The starting design was a 79-residue helical minibinder that lay against a WYL domain-containing protein from Bacillaceae.

Target sequence: MKATNGRYNLDKQFMLSHDGALYKVKPLALTWAHDFYYLIAYYFEANEIRHYRIDRMRNVQGTEESFTYEAFDVGQYVQSTFNMFAGQADWIKIRFKNELVNVIIDKFGHGVDIQKDGEGHFILSAKGIVSTGLVNWVLNFGSQAEVVQPNALRERVQQEVENMYRLYVAEKAEAVD

Starting binder sequence: SDEDLVKMFQGIIKRDLPPDDLDEEEKKNKKAILYLVAYVLIYELLNKGNKKLAKKVVKIAKDQFEKIGGESDYAKEFN

Backbone model:
């Protein structure tokens, strides 16, 4: 690991197996969620950020190849995943049922912007970037969360809900008939 | 925080990288994961200017390489 321009760059690439598939990745960060530890990494083949469970990683090897990430601020990208990171991002508003208020405060801290919305809901307001991670996080709440804005996030959630409806409801209804 | 990163490293070691294998392939896998994880954390700590905690991660990683077993070329890369 060498310093460049007064900063240390994580330019090393790795190969790893995860869930039976082989991945070439650039490690970015580590995180903990749902009793598991994850590697957050850039997956080159799909050009996207992926999360890999540490306990499922196999055949990990460093490669001789390096990747210059000069046009992409890795720290800012990781920080902007789910709204707590610095950077230019749109305001995201999500309506939650009141029973989730402690979950939101536990995740974002007591300074989080939440506003009452009628008798049974509140709206979380935070800056963030629309990402697959944010979509998946919203979907974890099922019908207890509704994206108010931006439309880009709302539409991605809508698409997944529509796909799930086809799998669990529409397809079974057609098969019975 | 920087201290939370070190706590997370220790947690990964304890939960996912225990030195309890007899299988040389599992030992090899754990050492490679240990190297990857330490490399990411050292990079983050050095970029935050926290050389003290980066050195602590190096020490913890070297100690764990010894516990997993066998000579490790990975430990030399942190010197």

Every structure and binding outcome described here was predicted by computation, not measured.

Binder helix 2 ran across the target's strands, setting I33, L36, V37 and V40 against a nonpolar surface that included target F14, P27, L30 and V60. At one end, binder N29 hydrogen-bonded to the target backbone; at the other, Y43, L46 and N47 met target Y8. Helix 1 added M8 and I12 against target Y37. Each mutant was made from, and compared with, the best design so far, called the template.

## Mutant 1: F9->L + Y39->R + V40->I

This combination ranked higher and became the template. R39 gave up the tyrosine's packing on target M1 and L10 for a salt bridge with D11, while the larger I40 kept target A29 and L30 and also reached L10 and P27. Either gain may have outweighed binder E77's lost salt bridge to target K12. Position 9 made no steady contact before or after.

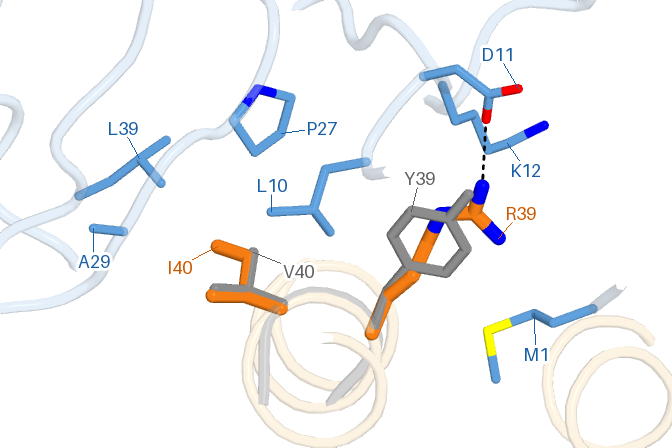
Y39->R and V40->I near target D11, P27 and A29, with old side chains gray, new ones orange and target residues blue. The close-ups each come from a single predicted structure, whose polar contacts are dashed; the text follows the consensus of the predictions, so the two can differ.

## Mutant 2: R15->Y + F78->V

The pair was predicted to be tolerated, ranking about level, and the template stayed. Y15 lost the arginine's hydrogen bond to the target D35 backbone, V78 lost a glancing contact with target M1, and binder R39's salt bridge disappeared. None of these seemed essential.

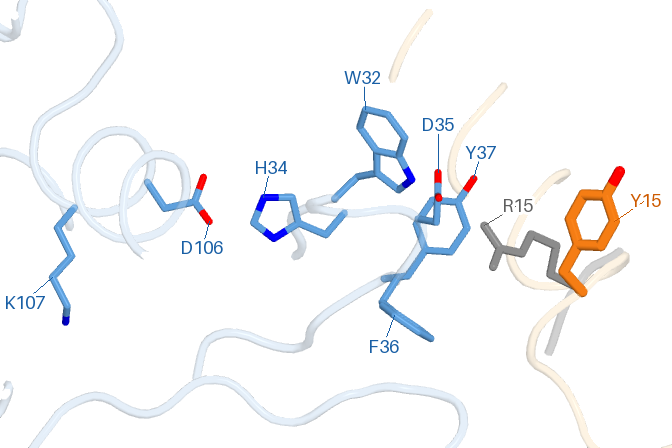
R15->Y near target D35 and Y37.

## Mutant 3: R39->Q + N47->E

The ranking hardly moved, so neither mutation was kept. Q39 rested on target L10 instead of pairing with D11, and E47 let go of target Y8. Binder E77 regained its salt bridge with target K12, perhaps in compensation.

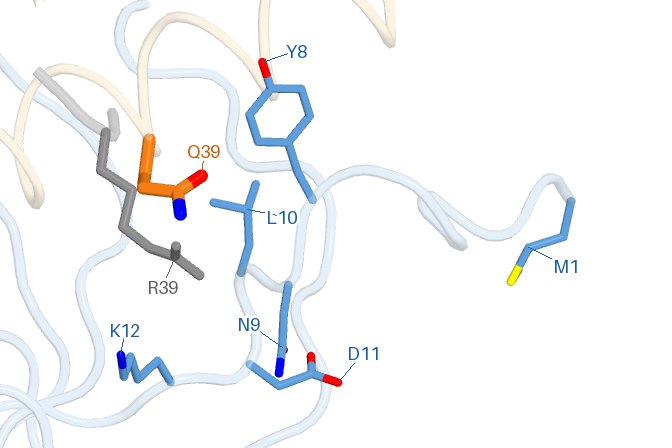
R39->Q near target L10, D11 and K12.

## Mutant 4: I33->W + R39->Y

These mutations were predicted to be severely damaging, and the binder could not be placed reliably. Tyrosine had already fitted at position 39 in the starting design, so suspicion fell on W33, probably too bulky for the site where isoleucine had met target M57 and V60.

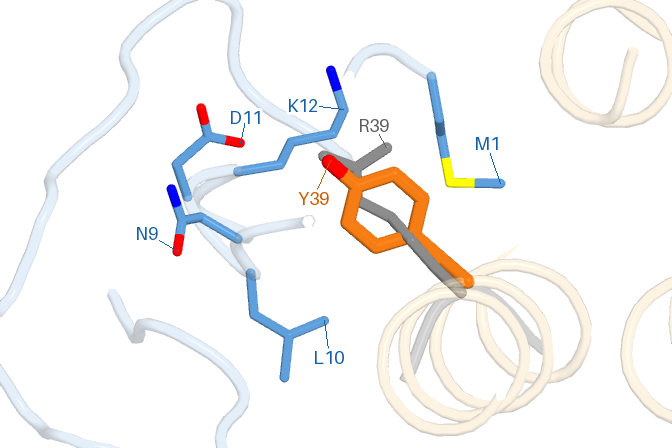
R39->Y, overlaid on the template's pose, near target D11 and K12.

## Mutant 5: N29->F + L36->F + Y43->M

The triple mutant ranked far lower, with no dependable binding geometry. Phenylalanine could not reproduce N29's side-chain hydrogen bonds to the target backbone, and at position 36 it may have crowded target F14, P27 and L39. M43 also removed a ring from beside target Y8. The three effects could not be separated.

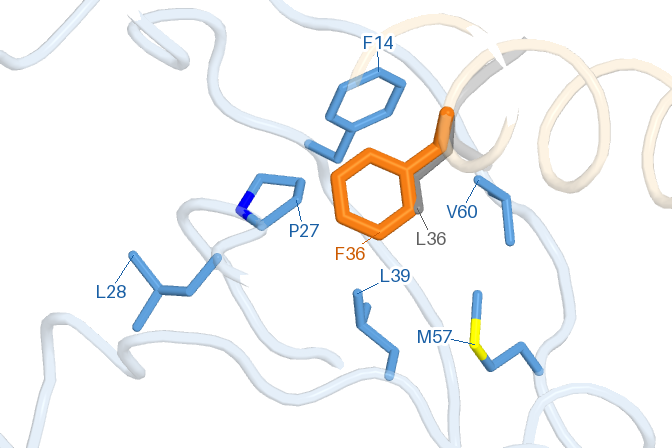
L36->F, overlaid on the template's pose, near target F14, P27 and L39.

## Mutant 6: E25->D + N29->Q

This mutant ranked lower. N29 had bonded to the backbone of target M57, N59 and V60; glutamine, one methylene longer, kept only the latter two, and binder L36 lost target L39. Since position 25 made no steady contact in either form, the longer amide was the likelier cause.

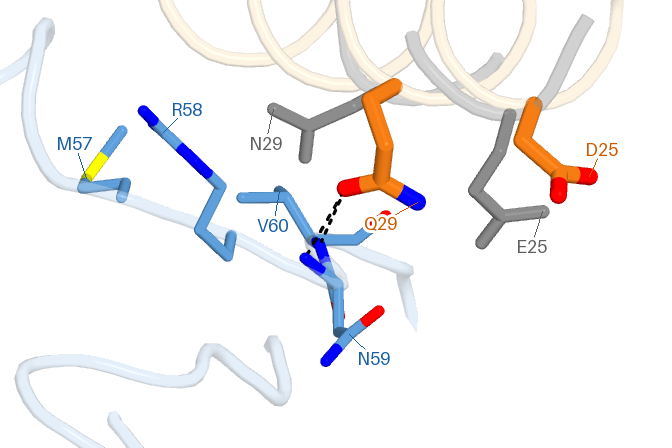
E25->D and N29->Q with target M57 through V60.

## Mutant 7: L36->Q + L46->V

The prediction was strongly damaging, and the binder's placement became uncertain. Q36 put a polar amide where leucine had lain among target F14, P27 and L39, plausibly a costly burial. Shortening L46, which had touched target Y8, may have contributed.

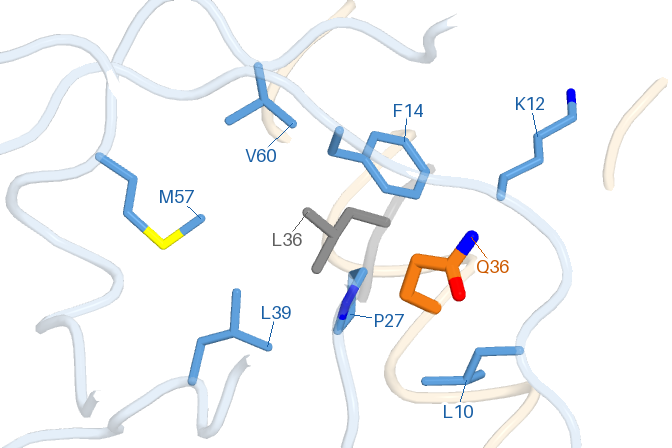
L36->Q near target F14, P27 and L39.

## Mutant 8: E26->L + L36->K + L46->V

This set ranked far lower and gave no trustworthy complex. Binder E26 had only grazed target R58, so a charge in L36's nonpolar site seemed the greater problem, although V46 was again present.

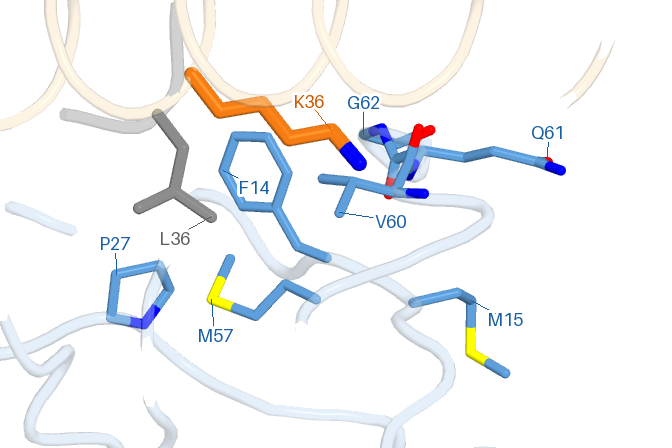
L36->K, overlaid on the template's pose, near target F14, P27 and V60.

## Mutant 9: I40->W + N47->D

Together these were predicted to be damaging. W40 spread further over the target and bonded to its L28 backbone, while D47 left target Y8 for G6. However, binder N29 lost its bond to target V60, and binder I42 and Y43 lost some packing, suggesting that the large ring disturbed the helix's fit.

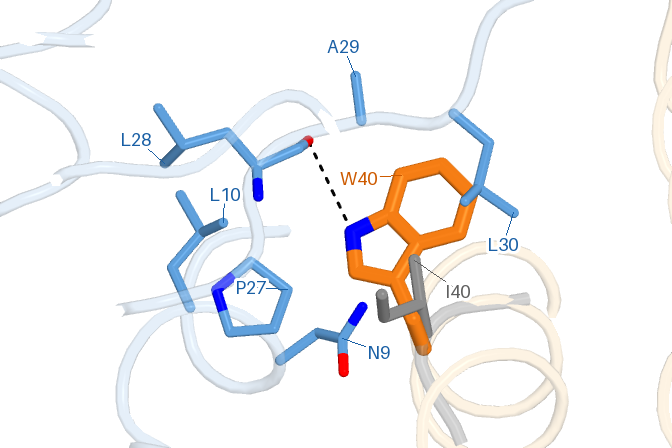
I40->W near target P27 through L30, with the template overlaid on the new pose.

## Mutant 10: L46->I + N47->E

Predicted to be advantageous, this pair entered the template. I46 still touched target Y8, and binder I42 moved onto that ring from target M1. E47 gave up the asparagine's contacts with it, and binder R39 lost its salt bridge. The contacts did not readily explain the gain.

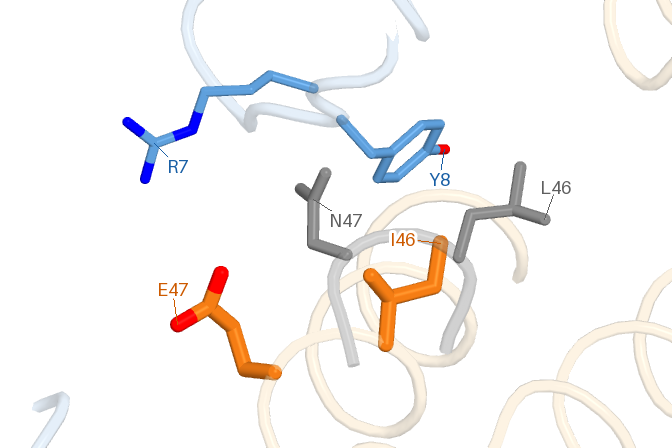
L46->I and N47->E near target R7 and Y8.

## Mutant 11: R39->L + E77->R

The result ranked lower. In the template, R39 had lain against target Y8 and K12 and bonded to the N9 backbone; leucine held no steady contact. The binder shifted, and its Y43 lost target Y8 and N9. A new salt bridge from R77 to target E64 apparently did not compensate.

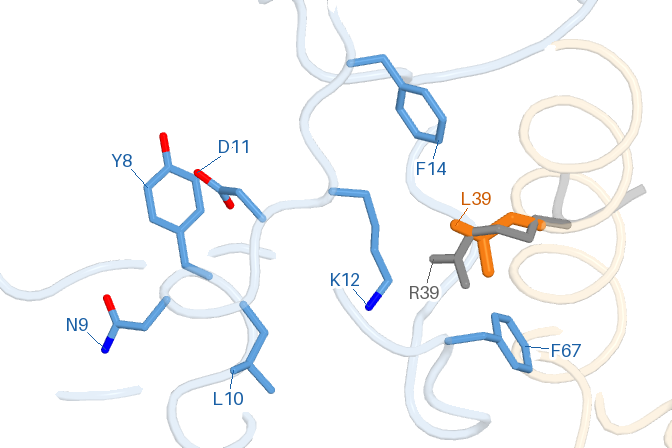
Binder R39->L near target Y8, N9 and K12.

## Mutant 12: I42->A + E77->N

These changes were predicted to be damaging. The small A42 no longer reached target Y8, and N77 merely brushed target K2. Binder R39 and Y43 also lost some packing, so I42 may have helped seat this end of the helix.

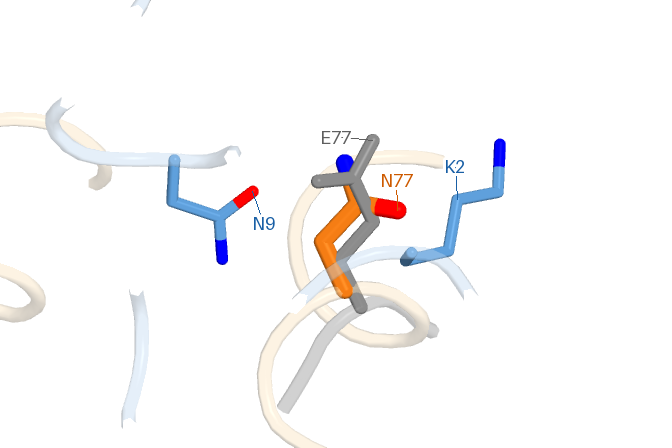
E77->N near target K2 and N9, with the template overlaid on the new pose.

## Mutant 13: L5->D + Y43->R

This mutant ranked higher and replaced the template. Where tyrosine had rested on target Y8, N9 and L10, R43 formed a salt bridge with target D11, bonded to the P27 and L28 backbone, and lay against Y69. Binder R39 regained its bridge to target D11, while I42 and I46 left target Y8. Arginine's reach and multiple hydrogen-bond donors probably suited the site, though an indirect effect of D5, which made no steady contact, was not excluded.

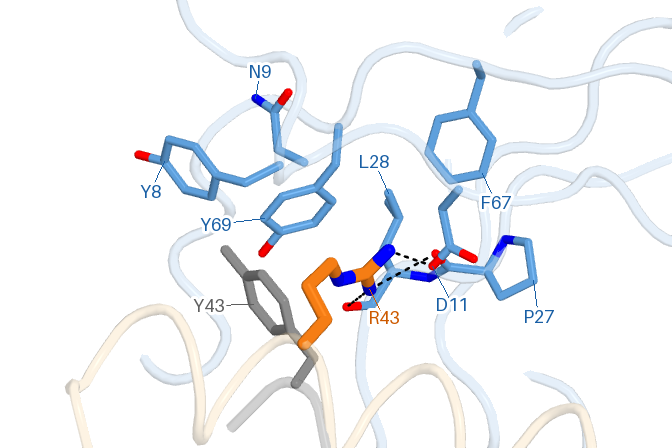
Y43->R near target D11, P27, L28 and Y69.

## Mutant 14: N29->E + Y35->F

The pair ranked far lower. Like glutamine earlier, E29 kept backbone bonds to target N59 and V60 but lost M57; a carboxylate also lacks the amide's donor group. F35 kept target F14 but lost K12. Binder L36 lost target L39, and binder R39 its salt bridge. Either mutation could have been responsible.

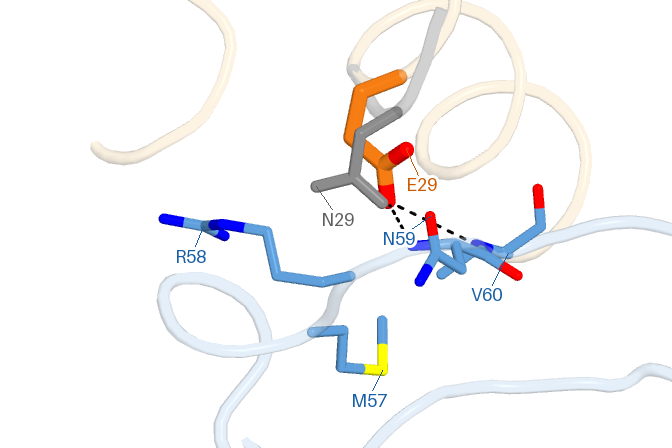
N29->E near target M57 through V60.

## Mutant 15: I40->V + R43->Y

Restoring these starting residues was predicted to be highly damaging. The binder shifted, V40 lost target P27, and Y43 returned to target Y8 and L10 without arginine's salt bridge or backbone bonds. This supported the value of I40 and R43 without isolating either.

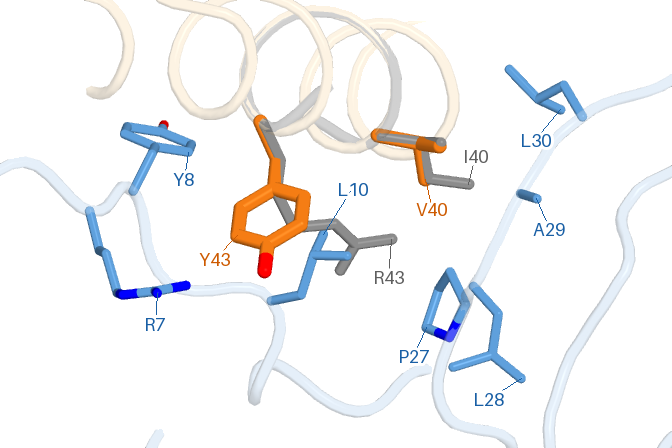
I40->V and R43->Y near target Y8, L10 and P27, with the template overlaid on the new pose.

## Mutant 16: L36->E + R39->M

With these mutations the design ranked far lower and had no reliable docked position. M39 could not form a salt bridge with target D11, but mutant 3 had tolerated that loss. Burying E36's charge among target F14, P27 and L39 was the more probable cause.

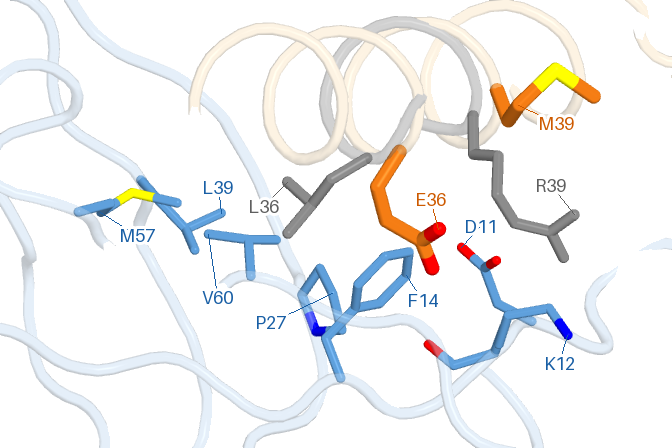
L36->E and R39->M, overlaid on the template's pose, near target D11, F14 and P27.

## What the target wants from a binder

Mutant 13 was the best design, ranking far higher than the start with a confidently predicted interface. It carried L5->D + F9->L + Y39->R + V40->I + Y43->R + L46->I + N47->E.

Final binder sequence: SDEDDVKMLQGIIKRDLPPDDLDEEEKKNKKAILYLVARILIRELIEKGNKKLAKKVVKIAKDQFEKIGGESDYAKEFN

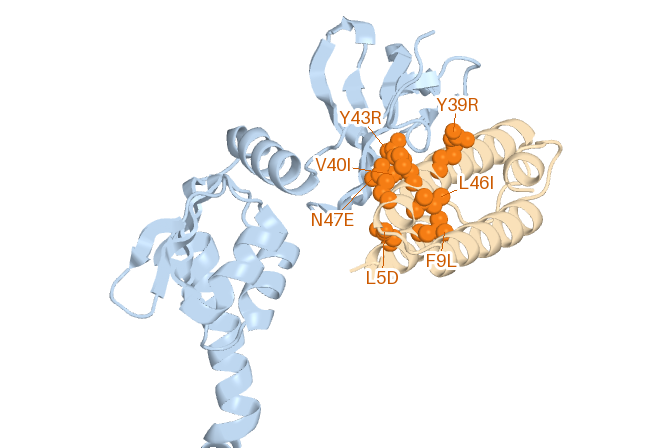
The final complex, with the target pale blue, the binder pale orange and side chains differing from the start as orange spheres.

The predictions favored a core of medium-sized aliphatic side chains on binder helix 2: I33 against target M57 and V60, L36 against target F14, P27 and L39, and I40 against target P27, A29 and L30. Binder M8, I12, V37 and L41 extended this surface over target L30 but were never varied.

They also favored a polar anchor on each side of the core. Binder position 29 did best with asparagine's short amide against the target backbone, and position 43 with an arginine linking target D11 to the P27 and L28 backbone. Binder R39 added another salt bridge to target D11, though it appeared more replaceable.

The changes to avoid, all judged in combination with other mutations, were tryptophan at binder position 33 or 40, a polar, charged or aromatic residue at 36, and a longer side chain at 29.